# Shaping a minibinder for a DUF732 protein

The target is a DUF732 domain-containing protein from Pseudonocardiaceae.

Target sequence: MSTTTRRLLSACVLASTLFPLVGAPAMADTVTGVYHGSGYSDWGFAIHYARAQAGQRAAADGFAYEDCVETETVIRMFEAHVTWECTRET

Starting binder: NIKEEIKKILEEKKKEEAKKVLDLLEEAKKNPSASPELILFYYPVLDMISEFFRKLMEIAEKLD

Predicted starting complex, target first:
């Protein structure tokens, strides 16, 4: 077979034959983290301090704000506690 | 004067609460992984503290 014939057939057939040669789908690896934050304020700002602490701890491990979901929120009179669950792809 | 004492206490408490947020902001700025959204979170909290104590001081000014 000439090189020109094989190139033309390869162009048309490679689109068809490359499907069987595709390896296993690449599975995204994920990193997860769970971060707790707490805060205290006599003046009612505790929830903001708790969220800031959880966010800083998540950021230290490379999570962006949008990677995280607040899964637990506990507000008492002058204290607050939150739990963030964060997930990102590697 | 009780009014002046109340206002002095409120100013001291405002400074104490603001310092908590400023310390968090400084620590967040040292972290190279900190997202801009996290850092921008602190400025609204500082505004909330300032507004809250401003309103309390306004109320204290009306006491006699």
């Amino acid at each position: 077979m000439s090189t020109t014939t094989r190139r033309l057939l390869s162009a048309c057939v490679l689109a068809s034959t490359l499907f069987p040669l595709v390896g296993a789908p690449a599975m995204a690896d994920t990193v997860t983290g769970v971060y707790h934050g707490s805060g205290y304020s006599d003046w009612g700002f505790a929830i903001h301090y708790a969220r800031a602490q959880a966010g800083q701890r998540a950021a230290a491990d490379g999570f962006a704000y949008e990677d995280c979901v607040e899964t637990e929120t506990v507000i008492r009179m002058f204290e607050a506690h939150v739990t963030w669950e964060c997930t990102r792809e590697t | 004067n009780i009014k002046e004492e109340i206002k002095k206490i409120l100013e001291e408490k405002k400074k104490e609460e603001a310092k908590k947020v400023l310390d968090l902001l400084e620590e967040a700025k040292k972290n190279p992984s900190a997202s801009p959204e996290l850092i921008l979170f602190y400025y609204p909290v500082l505004d909330m503290i300032s507004e809250f104590f401003r309103k309390l001081m306004e109320i204290a000014e009306k006491l006699d």

All structures and binding changes here are computed predictions rather than measurements.

## The patch around target Ser41 and Tyr49

Step 1. The binder's Glu17 hydrogen-bonds to target Ser41 and Tyr49 and rests against Trp43. Binder Tyr42 lies on target Ala52 and Gln56, while binder Glu37 has no steady partner. Does E17L+E37M+Y42N help or harm binding?

Prediction: It harms binding badly, so the starting design remains the running best. No reliable bound arrangement emerges. Leucine cannot make glutamate's hydrogen bonds and asparagine covers less surface than tyrosine, so either loss could be responsible.

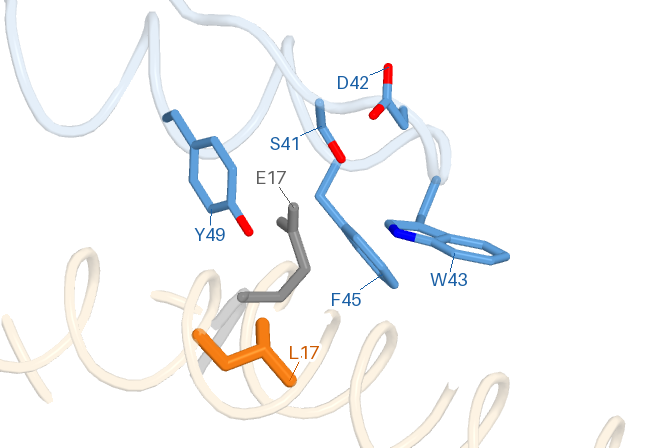
E17L is overlaid on the earlier pose near target Ser41, Trp43 and Tyr49, with the old side chain gray, the new one orange and target residues blue. These views use one predicted model apiece and draw its polar contacts as dashes; the text follows the consensus of the predictions, so the two can differ.

Step 2. Suppose we swap in E17A+F53Y, changing binder Glu17 and Phe53, which both touch target Trp43. Is that an upgrade?

Prediction: No, a steep downgrade, and the binder's placement becomes uncertain. Alanine cannot bridge target Ser41 and Tyr49, and the added hydroxyl at binder position 53 may be awkward to bury.

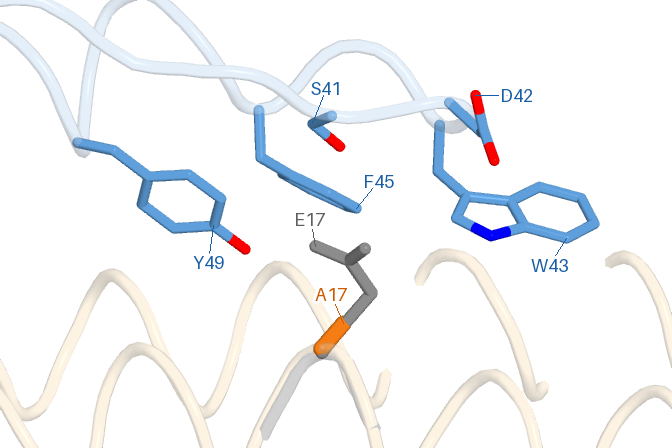
E17A is overlaid on the earlier pose beside target Ser41, Trp43 and Tyr49.

Step 3. Binder Lys20 hydrogen-bonds to the backbone of target Tyr40 and lies along Tyr49. Binder Val45 meets target His48 and Tyr49, while Ala34, in the binder's loop, makes no steady contact. Is binding impaired by K20I+A34M+V45W?

Prediction: Yes, severely, leaving no trustworthy contacts to inspect. Isoleucine lacks lysine's hydrogen-bonding tip, and tryptophan may be too large for valine's space.

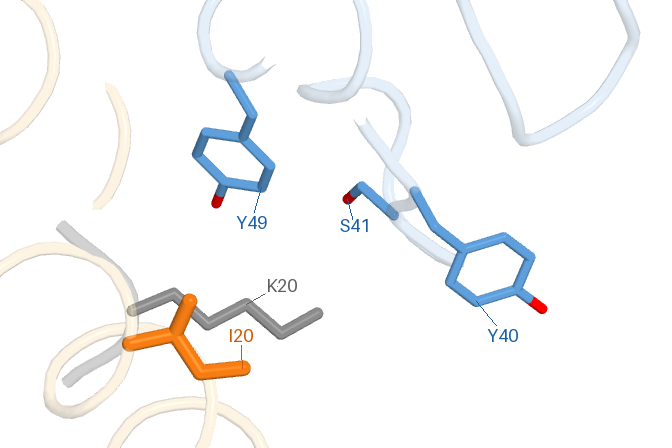
K20I is overlaid on the earlier pose beside target Tyr40, Ser41 and Tyr49.

Step 4. E17M+E27D+V45I changes two binder neighbors of target Tyr49, Glu17 and Val45, plus binder Glu27, which has no regular contact. Is this a better binder than the running best?

Prediction: No, a much poorer one, with no dependable fit. Methionine has roughly glutamate's reach but no carboxylate, which suggests that length is not enough, although the bulkier isoleucine could also contribute.

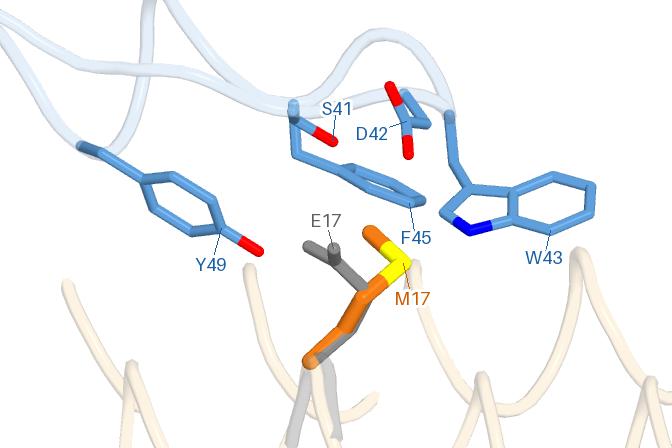
E17M is overlaid on the earlier pose near target Ser41, Trp43 and Tyr49.

## The binder's hydrophobic face

Step 5. Binder Val21 touches target Tyr49. The binder's Phe52 and Phe53 both meet target Trp43, and the former also reaches target Phe45. Does V21W+F52T+F53Y help or harm?

Prediction: It does great harm, and the binder finds no clear seat. Tryptophan may crowd target Tyr49, while small, polar threonine probably covers the target's aromatic rings poorly.

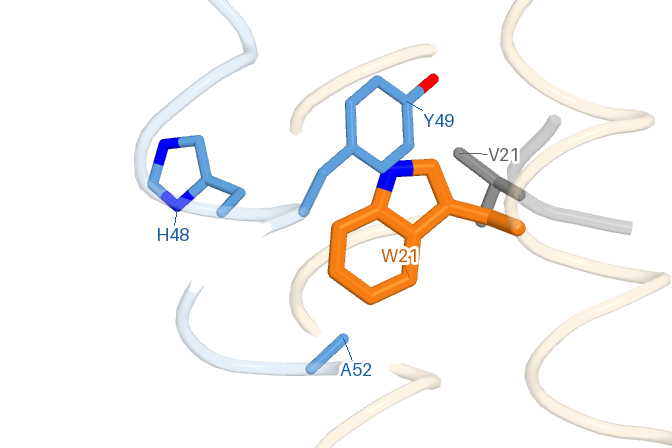
V21W is shown with target His48, Tyr49 and Ala52.

Step 6. Take V21G+L24F+Y42L. Binder Val21 leans on target Tyr49, binder Tyr42 on target Ala52 and Gln56, and binder Leu24 has no steady contact. Would this be an upgrade?

Prediction: No, a large downgrade, with the complex poorly defined. Glycine removes a packing side chain and tends to loosen helices, a plausible cause that we cannot separate from the other substitutions.

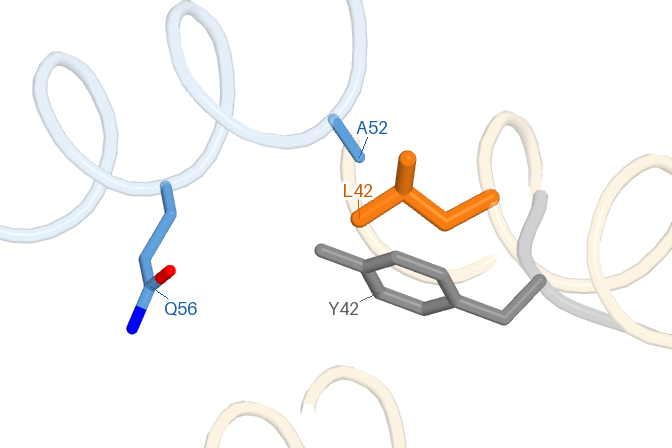
Y42L is shown with target Ala52 and Gln56.

Step 7. V21L+M48V+F52M keeps three binder positions hydrophobic: Val21 against target Tyr49, Met48 against target His48, and Phe52 against target Trp43 and Phe45. Is binding impaired?

Prediction: Yes, heavily, and no convincing interface forms. Side-chain shape seems to matter as well as greasiness somewhere among these positions.

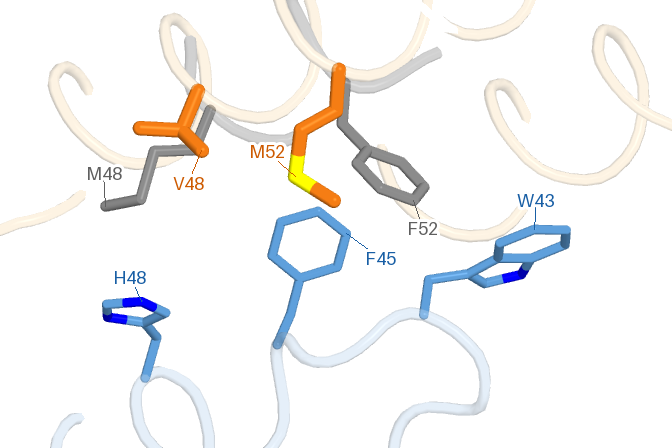
F52M and M48V are overlaid on the earlier pose near target Trp43, Phe45 and His48.

## Along the target helix, from His48 to Ala52

Step 8. Consider E17R+E37P+V45S. Binder Glu17 bonds to target Ser41 and Tyr49, binder Val45 sits on target His48 and Tyr49, and binder Glu37 is unengaged. Does this version beat the running best?

Prediction: No, it binds far more poorly and cannot be placed reliably. A reversed charge, a proline in helix 2 and a polar serine at a packing position are all reasonable suspects.

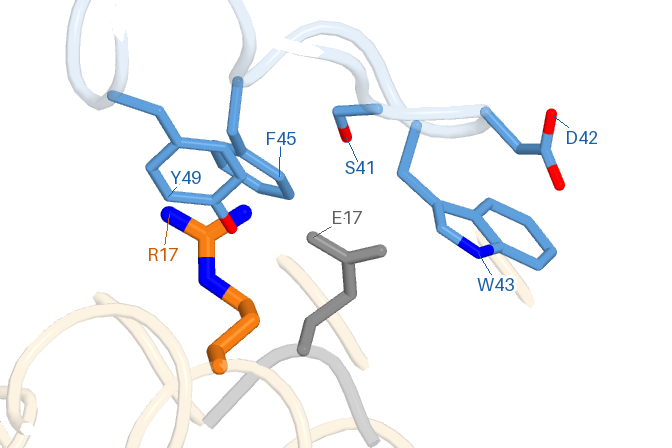
E17R is overlaid on the earlier pose beside target Ser41, Trp43 and Tyr49.

Step 9. Binder Phe41 rests on target Ala52, and binder Met48 on target His48. E17A+F41Y+M48E alters both, along with the glutamate that bonds to target Ser41 and Tyr49. Help or harm?

Prediction: Serious harm, with no settled binding mode. Beyond the missing hydrogen bonds, there may be a cost to burying a charge where methionine sat.

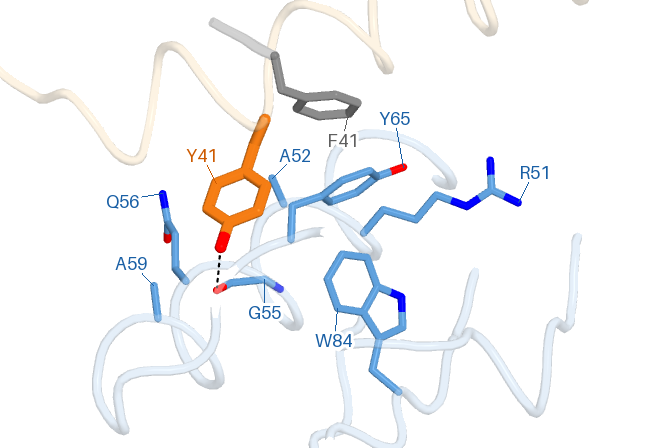
F41Y is shown with target residues including Arg51, Ala52 and Tyr65.

Step 10. Suppose we introduce E17V+F41L+F52L. The binder's Glu17 and Phe52 both touch target Trp43, and binder Phe41 covers target Ala52. Is that an upgrade?

Prediction: No, a major downgrade, and the contacts become too uncertain to read. Loss of the binder's Glu17 carboxylate is again a likely factor, though both leucines also offer less surface than the rings they replace.

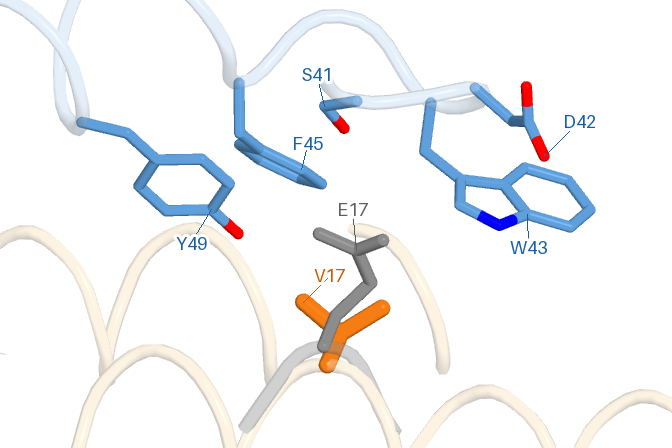
E17V is overlaid on the earlier pose near target Ser41, Trp43 and Tyr49.

Step 11. Binder Ala28 touches target Gln56, and binder Phe41 touches target Ala52. Does A28G+F41W impair binding?

Prediction: No, binding is about the same, and the running best stays. Binder Gly28 only grazes target Gln56, while the new tryptophan reaches target Gly55, Ala59, Tyr65 and Trp84. Binder Asn31 also picks up target Ala60. There appears to be room for a larger ring, but the extra contacts bring no net gain, perhaps because glycine offsets them.

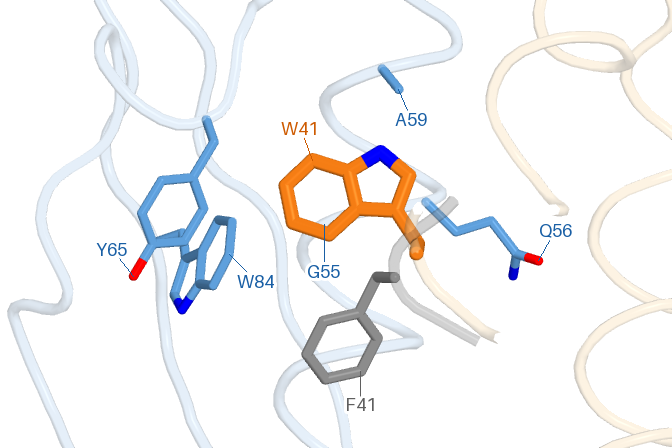
F41W is shown with target Gly55, Ala59, Tyr65 and Trp84, the old binder laid onto the new pose.

## Target Trp43 and its surroundings

Step 12. Binder Lys13 lies against target Trp43, and binder Phe52 against target Trp43 and Phe45. Is the K13E+F52L version a better binder than the running best?

Prediction: Yes, it is better, and it becomes the running best. Binder Glu13 keeps the packing and adds a hydrogen bond to target Trp43, while binder Leu52 still touches both rings. Binder Glu17 shifts its packing from target Trp43 to Tyr49, and binder Tyr42 stops leaning on target Gln56. A carboxylate can accept a bond from tryptophan's ring NH, as lysine cannot, which may explain the gain, though neither substitution is tested alone.

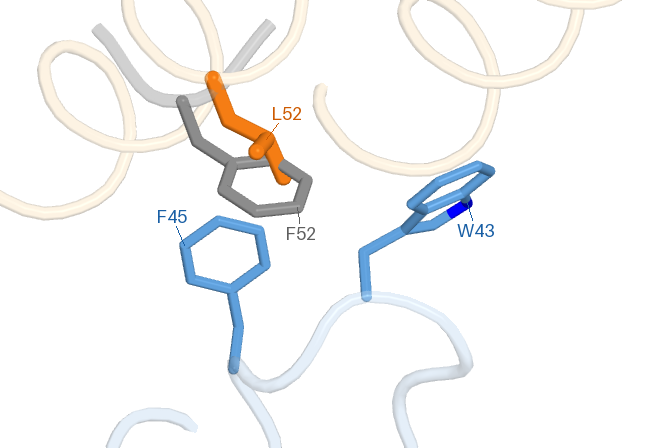
F52L is shown with target Trp43 and Phe45.

Step 13. Binder Glu17 still bonds to target Ser41 and Tyr49, binder Ala28 meets target Gln56, and binder Leu38 now sits on target Gly55. Does E17D+A28R+L38K help or harm?

Prediction: It harms binding greatly, leaving no credible docked arrangement. Aspartate keeps the charge but may fall short of its partners, and two long, charged side chains may fit poorly against the target helix.

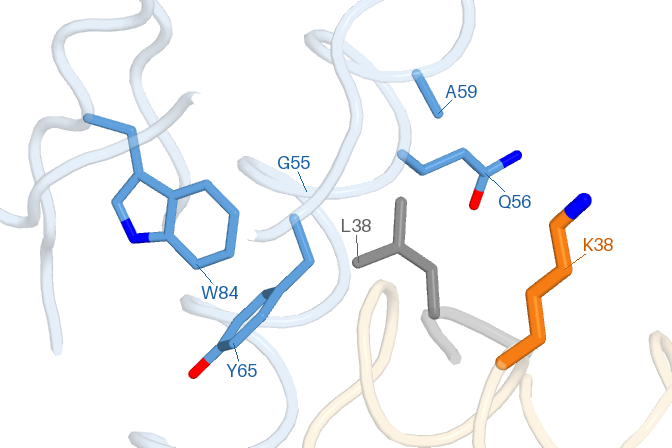
L38K is overlaid on the earlier pose near target Gly55, Gln56 and Tyr65.

Step 14. The binder's Glu13 and Phe53 both contact target Trp43, and binder Ile49 contacts target Phe45. Would E13R+I49F+F53I be an upgrade?

Prediction: No, a sharp downgrade, with the binder's position unresolved. Arginine cannot accept the hydrogen bond, but the starting design manages with lysine there, so the reshaped hydrophobic pair probably shares the blame.

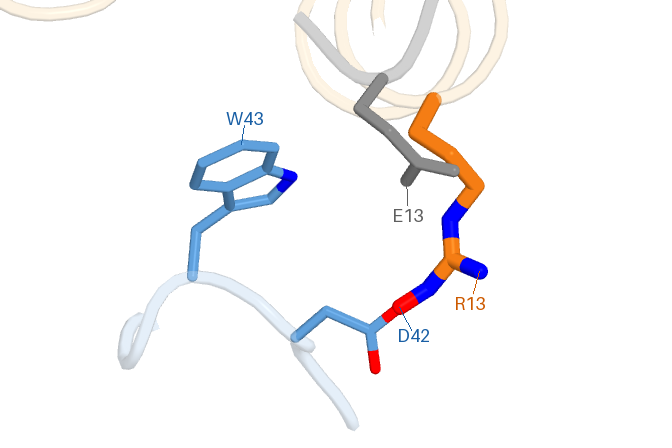
E13R is shown with target Asp42 and Trp43.

Step 15. The binder's Glu16 and Pro44 have no steady target contacts, and its Leu52 touches target Trp43 and Phe45. Is binding impaired by E16A+P44S+L52F?

Prediction: Not at all. It is greatly enhanced, and this becomes the running best. Binder Ala16 and Ser44 remain unengaged, and the restored Phe52 meets the same two rings. Binder Glu17 regains target Trp43 and adds a backbone hydrogen bond with target Tyr49, while binder Leu24 gains target Ala52. Phenylalanine may suit the aromatic patch better, and replacing proline may steady helix 2, but the credit cannot be divided.

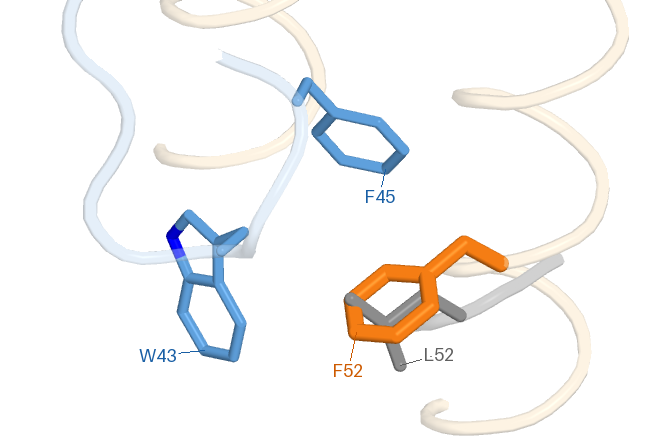
L52F is shown with target Trp43 and Phe45.

## The flanks at target Tyr65 and Tyr40

Step 16. Binder Leu24 now touches target Ala52 and Gln56. Binder Glu37 lies on target Tyr65, close to the like charge of target Glu66, and binder Leu40 has no steady partner. Does L24V+E37A+L40M make a better binder?

Prediction: Yes, and it takes over as the running best. Binder Val24 keeps only target Gln56, binder Ala37 still touches target Tyr65, and binder Met40 stays unengaged. Relief of charge repulsion is a plausible reason, although E37A is not isolated.

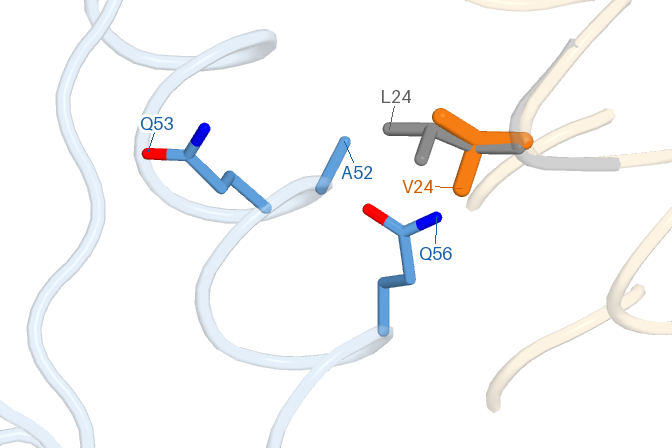
L24V is shown with target Ala52, Gln53 and Gln56.

Step 17. Binder Lys20 holds the backbone of target Tyr40 and lies along Tyr49, while binder Phe53 meets target Trp43. Does K20A+F53Y help or harm?

Prediction: It harms binding severely, and the running best stands. The variant has no reliable placement. Alanine gives up lysine's hydrogen bond and long packing surface, though the tyrosine hydroxyl may also be at fault.

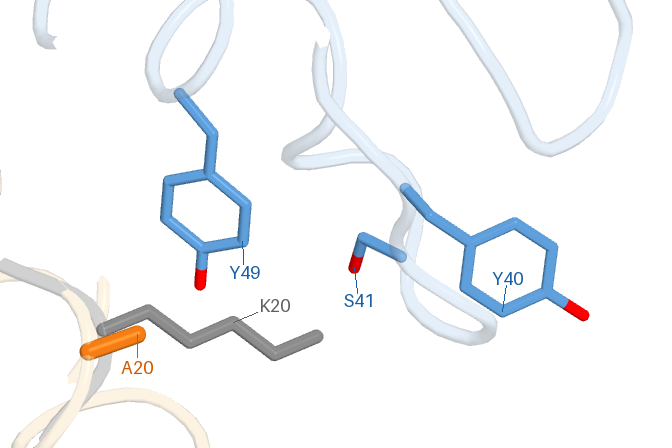
K20A is overlaid on the earlier pose beside target Tyr40, Ser41 and Tyr49.

## The whole interface

The overall best design comes from step 16. It carries K13E+E16A+L24V+E37A+L40M+P44S and is predicted to bind far better than the start, with a confidently modelled interface.

Final sequence: NIKEEIKKILEEEKKAEAKKVLDVLEEAKKNPSASPALIMFYYSVLDMISEFFRKLMEIAEKLD

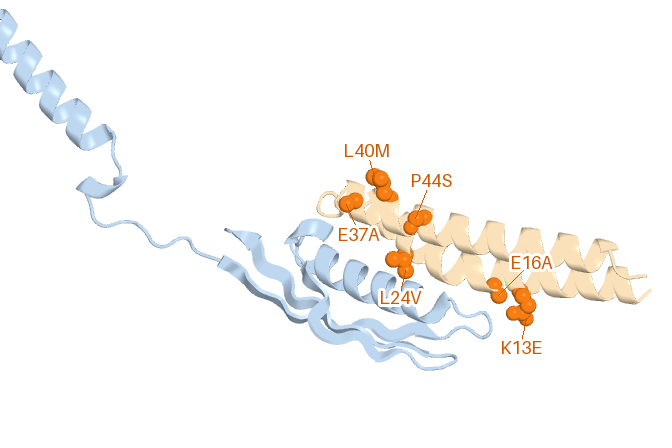
The final complex shows the target in pale blue and the binder in pale orange, with side chains that differ from the start as orange spheres.

What does this target want? On binder helix 1, the predictions favor long polar side chains that both pack and hydrogen-bond: Glu13 for target Trp43, Glu17 for target Ser41 and Tyr49, and Lys20 for the backbone of target Tyr40. Beside them, the binder's compact Val21 rests on target Tyr49.

On helix 2, they favor a hydrophobic face. The binder's Phe52, Phe53 and Leu56 gather around target Trp43, while binder Val45, Met48 and Ile49 cover target Phe45, His48 and Tyr49. The binder's aromatic Phe41 and Tyr42 meet the target helix around Ala52. The best design also has a small, neutral residue at position 37 and no proline at 44.

The predictions argue against placing a negative charge near target Glu66, removing the binder's Glu17 or Lys20, or reshaping its Val21, Val45 or Phe53. Every variant altered at one of those five positions is predicted to bind far worse, but each carries other substitutions too, so these warnings rest on recurring patterns rather than isolated tests.